# Antibody Fv variants against a HIRAN domain-containing protein

The target is a HIRAN domain-containing protein from uncultured Abiotrophia sp.

Target sequence, possibly a single domain of the protein: MNSLQALPDRGLVNLLNQRGKTGDNLPLPFEQEIFLLEVQIAGTSHIDYIELTLTHMQVGDRLICRREPDNYHDEWAIRFYTLDGEPIGYIPKKQNQILARLMDAGKEIYGRYQSQEKRGDWLKVMVKVYMRD

Starting Fv, numbered sequentially along each chain: VH: EVQLQESGPSLVKPSQTLSLTCSVTGDSITSDKWSWIRKFPGNKLEYMGYISYSGKTNYHPSLKSRISITRDTSKNQHYLQLSSVTTEDTATYYCANLRNGYWGEGTLVTVSA VL: DIVLTQSPATLSVTPGDSVSLSCRASQSMQILIHWYQQKSHESPRLLIKYNDQLMSGIPSRFSGSGSGTDFTLSINSVETEDFGMYFCQQQVVKPVTFGGGTKLEIK

A model of the two together, with the target as the first chain:
Amino acid sequence: MNSLQALPDRGLVNLLNQRGKTGDNLPLPFEQEIFLLEVQIAGTSHIDYIELTLTHMQVGDRLICRREPDNYHDEWAIRFYTLDGEPIGYIPKKQNQILARLMDAGKEIYGRYQSQEKRGDWLKVMVKVYMRD
Amino acid sequence: EVQLQESGPSLVKPSQTLSLTCSVTGDSITSDKWSWIRKFPGNKLEYMGYISYSGKTNYHPSLKSRISITRDTSKNQHYLQLSSVTTEDTATYYCANLRNGYWGEGTLVTVSA
Amino acid sequence: DIVLTQSPATLSVTPGDSVSLSCRASQSMQILIHWYQQKSHESPRLLIKYNDQLMSGIPSRFSGSGSGTDFTLSINSVETEDFGMYFCQQQVVKPVTFGGGTKLEIK
């Protein structure tokens, strides 16, 4: 099970063996994060100024996932927010129910920004979704 | 190097409008969000609101009826107006860019009859 | 509003001591904490953002940690220039809020 600090299996072994100097600090489970899936943010075309909102995003930057159980169109809705609290769209409906159930069970679900690509008049935004132990 | 500088009157009478200017150098005010924060006697910090990339504003709910944040992009300045002030509004006022942690020097505004 | 409760209110130490300052959030809403230092007659100085990201130019004796509702600023081997006020701040949930502060003072 890999986390944010996960290395390829051979990479982790090499890291443990290549302790050259002081500080035998292993990458320990305090930073465990579990990769779940990569999604395209749904509904970005409905977000005014989304390109400006995402101007300063870098690959790996954290995004907040928040449940919207009272969403009129989808009781399993999960909304993405920037770390400044700006909404930027949703986890796609076809991919959200299991994630929503994990969140309702108390698991911390969040995103990490991966890429954006302008497609005509809309923005394709890709995000990797994680769970923290 | 980004620098922020507050300016305006240091003394305002009760019931008047407090008006402050934040001058920004080294970056365009349309490229980020720009905030006003105040520090009361006793070291309590209160976030007041921001003006965003597009000119949209967001205000602390407790100030919503009295606050206005505006900008002049040609001067690279943004402005705070706080109406109907009382002595409880006496504070040091800062303008800031919270994303990078850039703060102005602050300006003490005393509200006194 | 998210209330940030800092403790202790005052921390008296001798230079060279290592200390930890606490910030507790009223709700676990994936809150990310920024830490500021403010010395007398100076503007707040951002030390750490997003719980644990040390800002450029800040000494490595400062570090941040925490998750959920409990967050910590650590100073390893306090120096004389470190005395002053420390504030935690969150901006994930509007409105933006600050903690009440911890005064770090010489014993």

All structures and binding outcomes described here are computed predictions, and none comes from an experiment.

## Heavy-chain CDR-H1

The heavy-chain mutation S31T leaves predicted binding essentially unchanged relative to the starting design, which remains the parent. In CDR-H1, S31 forms a hydrogen bond to target H56 through its backbone, and T31 does the same. The methyl group added by threonine appears to be accommodated without offering anything new.

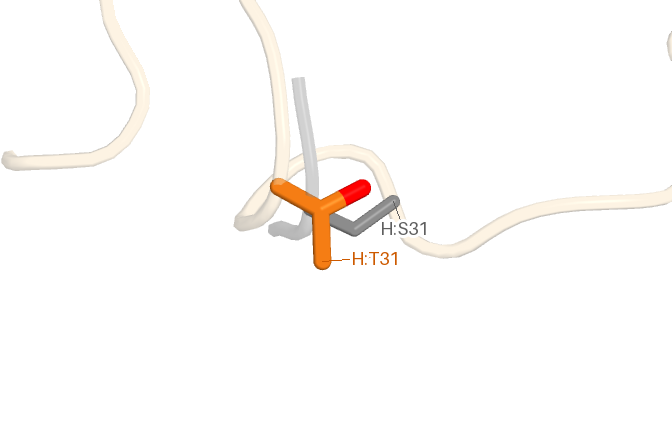
Heavy-chain S31T, with no target residue near enough to draw; close-ups show the old side chain in gray, the new one in orange and target residues in blue. Each close-up shows one of several predicted models, with close polar atoms joined by dashes; only those that persist from model to model count as bonds in the text.

With heavy-chain S31A, the modelled interaction is again about as strong as the parent's, and the mutation is not retained. Alanine has no hydroxyl group, yet the bond to target H56 persists because it is made by the main chain. Serine, threonine and alanine thus seem interchangeable here.

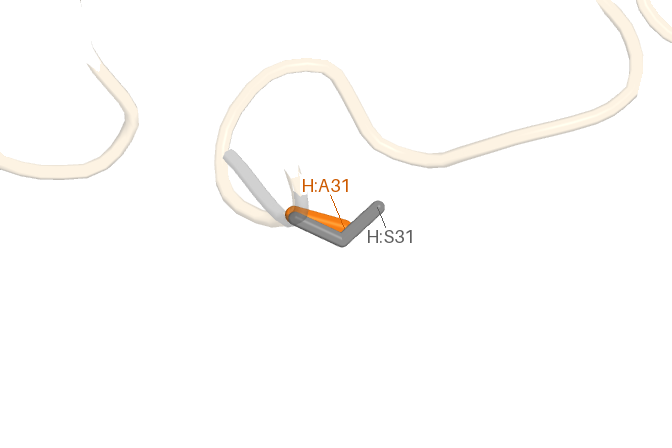
Heavy-chain S31A, with no target residue close enough to be shown.

## Contacts with the target loop from L83 to E86

A variant combining heavy-chain Y50Q with light-chain Y50M and Q91R is predicted to impair binding severely and is discarded. In the parent, all three positions engage the same target loop. Heavy-chain Y50 (CDR-H2) hydrogen-bonds to E86, light-chain Y50 (CDR-L2) rests against L83, and light-chain Q91 (CDR-L3) hydrogen-bonds to D84.

The variant cannot be placed reliably on the target, so its contacts are unknown. Arginine might seem a natural partner for an acidic loop, but it is longer than glutamine, and two aromatic rings are removed at the same time. The loss cannot be assigned to any one mutation.

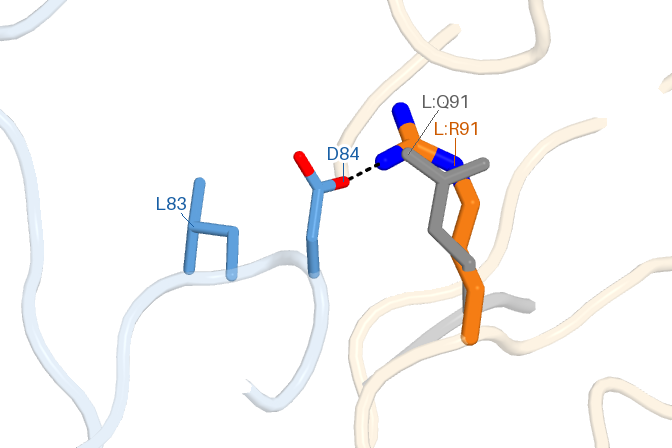
Light-chain Q91R, one of the variant's three mutations, beside target L83 and D84.

Light-chain Y50F makes no appreciable difference to predicted binding, so the parent stands. Phenylalanine keeps the ring contact with target L83, suggesting that the tyrosine hydroxyl is dispensable in this parent. Nearby, light-chain Q91 still touches target D84 but loses its hydrogen bond, while heavy-chain K33 gains a salt bridge to D84. These shifts may offset one another.

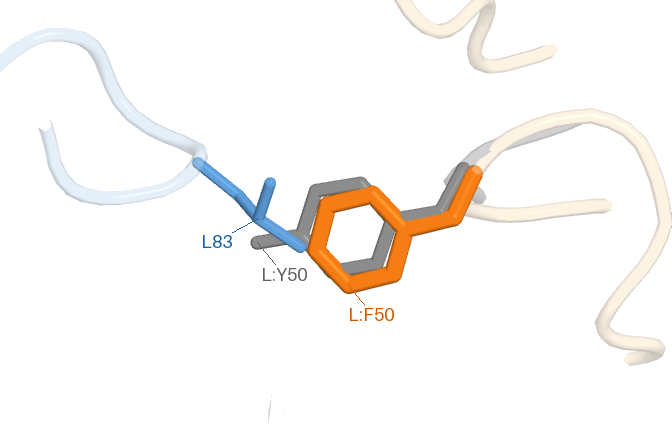
Light-chain Y50F near target L83, with the old binder superimposed on the new pose.

Light-chain Y50A also leaves the modelled interaction at about the parent's strength and is not carried forward. Whereas tyrosine lies against target L83, alanine only grazes L83 and R62. Since the whole ring can be removed at no evident cost, this contact probably contributes little.

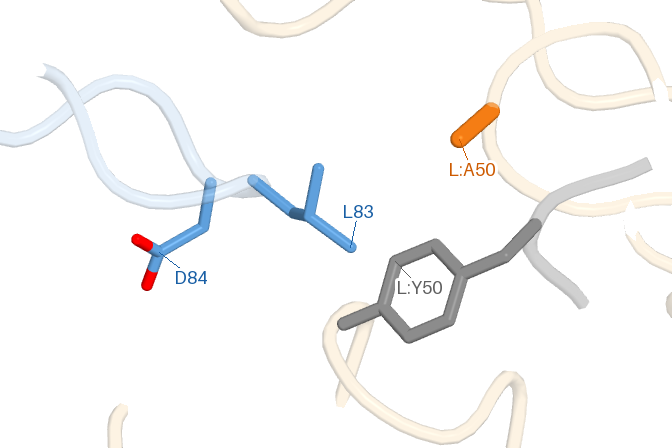
Light-chain Y50A alongside target L83 and D84.

## The target strands and the adjoining loops

Light-chain Q30V is predicted to impair binding and is rejected. From CDR-L1, Q30 lies against target I64 and E108 and hydrogen-bonds to the backbone of C65 and I109, both in strands. Valine preserves only the contact with I64, and elsewhere heavy-chain S54 loses its contact with target Y49.

Glutamine carries an amide at the end of a flexible arm, which suits exposed backbone groups. The short, nonpolar valine side chain has neither the reach nor the hydrogen-bonding capacity, which probably accounts for the decline.

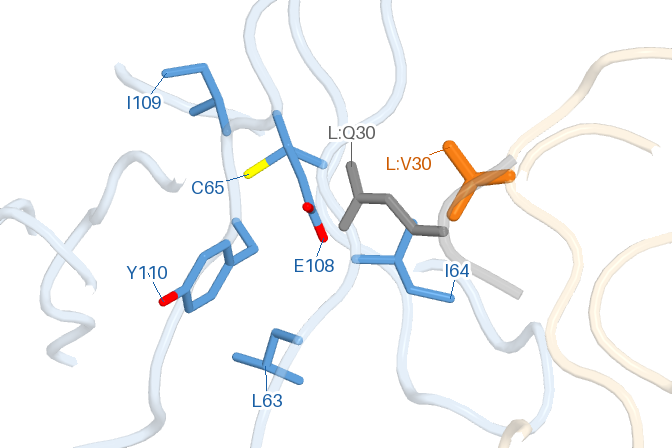
Light-chain Q30V among target L63, I64, C65, E108, I109 and Y110.

The modelled interaction gets weaker with light-chain Q91H, and the parent is kept. Q91 hydrogen-bonds to target D84, but the histidine variant yields no dependable binding geometry to compare with it. Histidine can also donate a hydrogen bond, though its rigid ring may fit the space poorly. Shape may matter more than the bond itself, which the light-chain Y50F variant loses without a net penalty. A poor fit could also apply to the earlier Q91R, although that mutation is not tested alone.

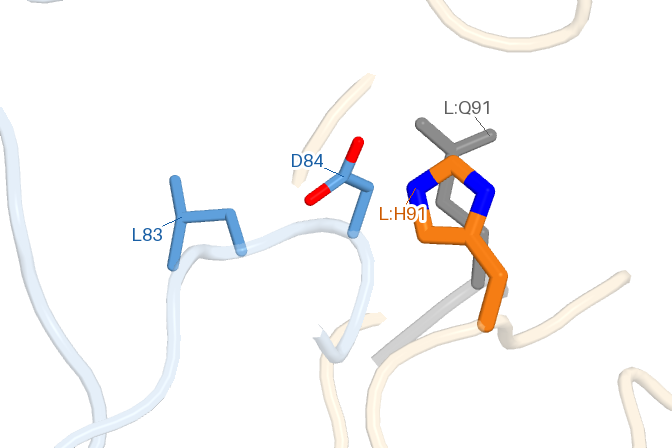
Light-chain Q91H next to target L83 and D84.

## Heavy-chain CDR-H2

Predicted binding holds steady with heavy-chain K56R, which is not adopted. Lysine and arginine both lie against target Y49, and both offer a long, positively charged side chain to its aromatic ring. Heavy-chain S54 loses its own contact with Y49 in this variant, at no apparent net cost.

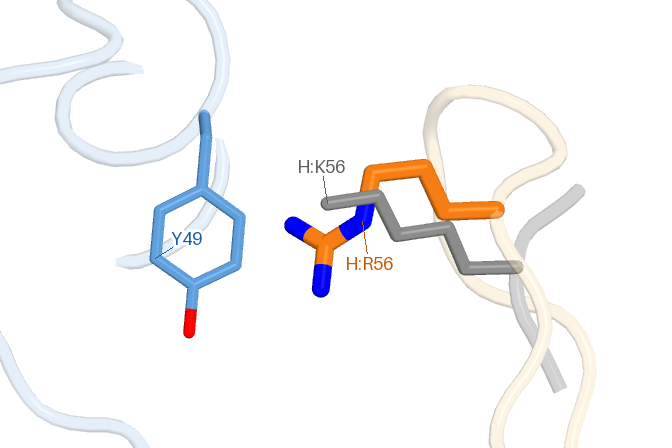
Heavy-chain K56R beside target Y49.

Heavy-chain S52H is predicted to improve binding, and this variant becomes the parent. S52 has no consistent contact with the target, whereas the longer histidine reaches target E86 and hydrogen-bonds to it. An imidazole NH is a suitable donor for a carboxylate.

The surrounding contacts also rearrange. Target E86 loses its hydrogen bond with heavy-chain Y50 and its salt bridge with light-chain K94. Meanwhile, heavy-chain K33 gains a hydrogen bond to the backbone of target D84, and heavy-chain Y53 now lies against target Y49 and hydrogen-bonds to T53 in the nearby helix. The benefit may therefore come from a better seating of the heavy chain as a whole, as well as from the histidine's own bond.

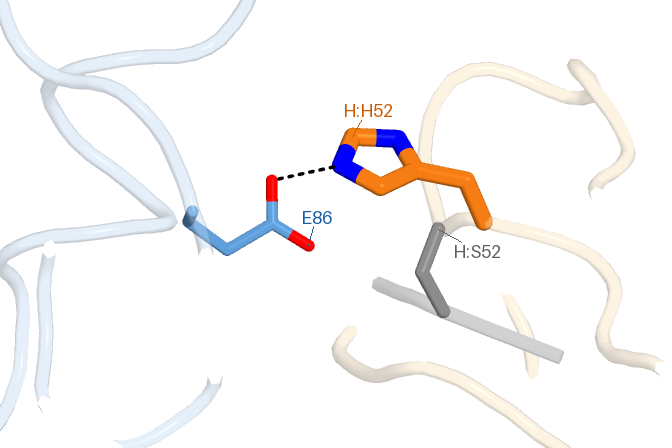
Heavy-chain S52H with target E86.

On this new parent, heavy-chain S54G neither strengthens nor weakens the modelled interaction noticeably, and it is set aside. Serine sits against target Y49, which glycine only brushes. Heavy-chain H52 moves into contact with Y49 and gives up its hydrogen bond to target E86, which heavy-chain Y50 takes back. Light-chain M29 also comes to rest against target R66. Neighboring residues appear able to compensate for the missing serine, and E86 seems to accept either donor.

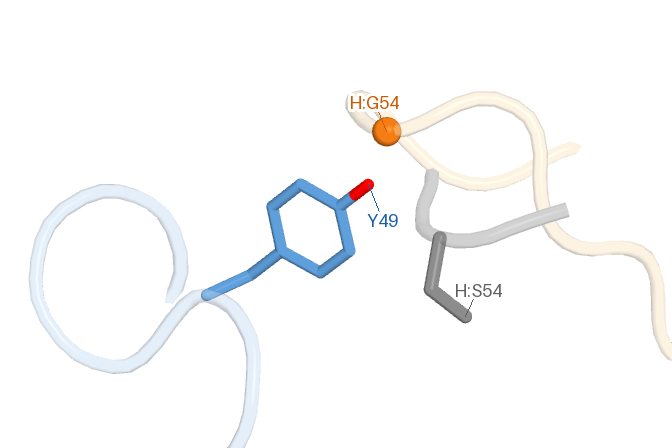
Heavy-chain S54G near target Y49.

## The surface around target I64 and L83

Light-chain Q30W makes the modelled interaction much weaker and is dropped. The parent's glutamine contacts target I64 and E108 and bonds to the backbone of C65 and I109, whereas the tryptophan variant has no reliable placement on the target. The large indole ring probably cannot fit where the slender amide does. Taken with Q30V, this suggests that the site needs both reach and a compact polar tip, and that hydrophobic surface is no substitute.

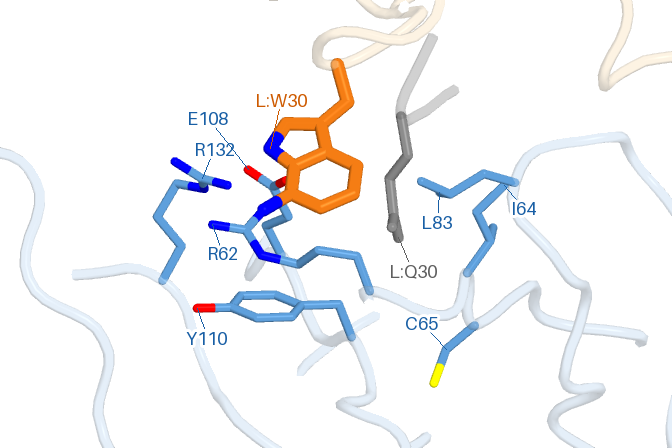
Light-chain Q30W surrounded by target R62, I64, C65, L83, E108, Y110 and R132.

A large loss of predicted binding follows light-chain L32F, so the parent is unchanged. L32, in CDR-L1, makes a nonpolar contact with target L83. Phenylalanine is also hydrophobic, but the modelled complex is too uncertain for its contacts to be read. A plausible explanation is that the broad, rigid ring needs more room than this part of the interface provides.

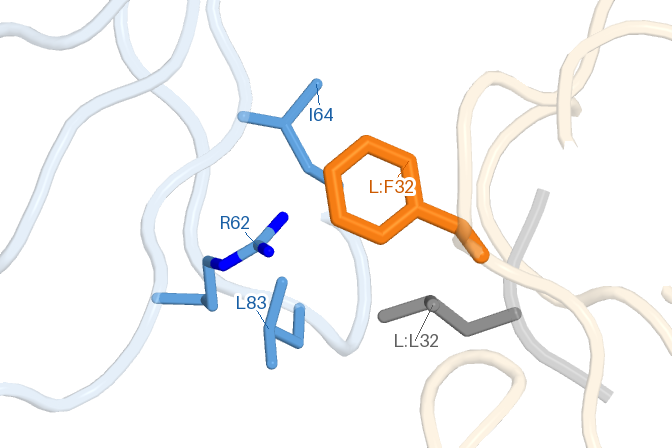
Light-chain L32F with target R62, I64 and L83.

Together, heavy-chain R99T and light-chain N51D and V92T are predicted to improve binding, and all three pass into the new parent. Heavy-chain position 99 (CDR-H3) has only a glancing contact with target D84 as either arginine or threonine. Light-chain position 51 (CDR-L2) has no persistent target contact before or after mutation.

The visible change is at light-chain position 92 in CDR-L3. In the parent, valine merely skims target I64, R66, L83 and G85. Threonine settles against I64, hydrogen-bonds to the backbone of L83, and uses its own backbone to bond with R66. It has nearly the shape of valine but carries a hydroxyl, which suits a site where nonpolar side chains border exposed backbone. Light-chain Y50 and Q91 also gain packing against target D84. V92T is an attractive explanation, but no variant separates its effect from those of the other two mutations.

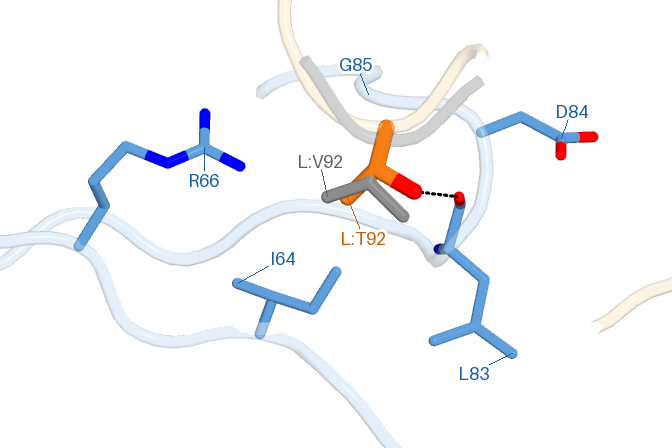
Light-chain V92T, one of three simultaneous mutations, with target I64, R66, L83, D84 and G85.

The modelled interaction gets stronger with light-chain L32V, which is retained. Valine lies against target L83 just as leucine does, and the contacts alone do not explain the gain. Given the result for phenylalanine on the previous parent, one reasonable inference is that space is limited and a smaller side chain keeps the nonpolar contact with less crowding.

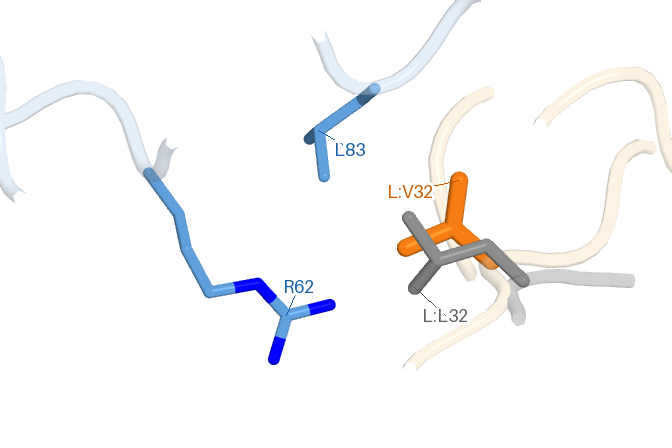
Light-chain L32V beside target R62 and L83.

## The resulting interface

The best design carries heavy-chain S52H and R99T and light-chain L32V, N51D and V92T. Its predicted binding is far stronger than that of the starting design, and its interface is modelled with confidence.

Final Fv sequence: VH: EVQLQESGPSLVKPSQTLSLTCSVTGDSITSDKWSWIRKFPGNKLEYMGYIHYSGKTNYHPSLKSRISITRDTSKNQHYLQLSSVTTEDTATYYCANLTNGYWGEGTLVTVSA VL: DIVLTQSPATLSVTPGDSVSLSCRASQSMQIVIHWYQQKSHESPRLLIKYDDQLMSGIPSRFSGSGSGTDFTLSINSVETEDFGMYFCQQQTVKPVTFGGGTKLEIK

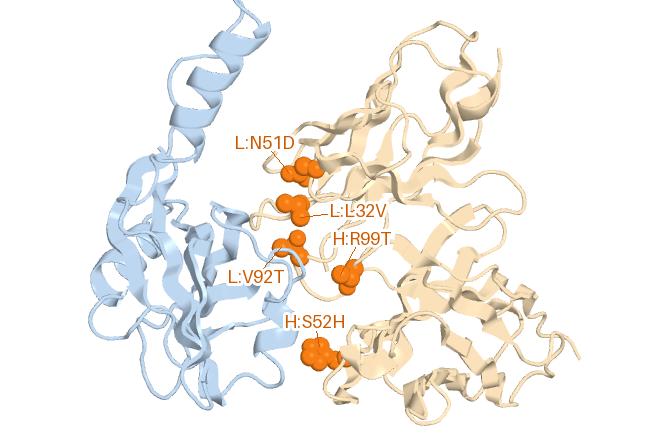
The whole final complex, with the target in pale blue, the binder in pale orange and side chains that differ from the start as orange spheres.

The predictions favor a binder that meets the acidic target residues D84 and E86 with well-placed polar side chains. In the final model, heavy-chain K33 forms a salt bridge with E86 and heavy-chain H52 hydrogen-bonds to it, while light-chain Q91 and Y50 hydrogen-bond to D84. To one side, heavy-chain Y53 lies against target Y49, L52 and T53 and bonds to T53, and heavy-chain K56 pairs with target D48. Heavy-chain K33 and Y53 are never varied, so their importance is inferred from contacts alone.

Around target I64 and L83, the predictions favor compact side chains, with polar groups where the target backbone is within reach. These are glutamine at light-chain 30, bonded to the backbone of I109, a small hydrophobic valine at light-chain 32 and, less certainly, threonine at light-chain 92. Heavy-chain positions 31, 54 and 56 and light-chain position 50 tolerate the single substitutions tried, without gain. The changes to avoid are bulky aromatic residues at light-chain 30 and 32, a short nonpolar residue in place of light-chain Q30, histidine at light-chain 91, and the combination of heavy-chain Y50Q with light-chain Y50M and Q91R.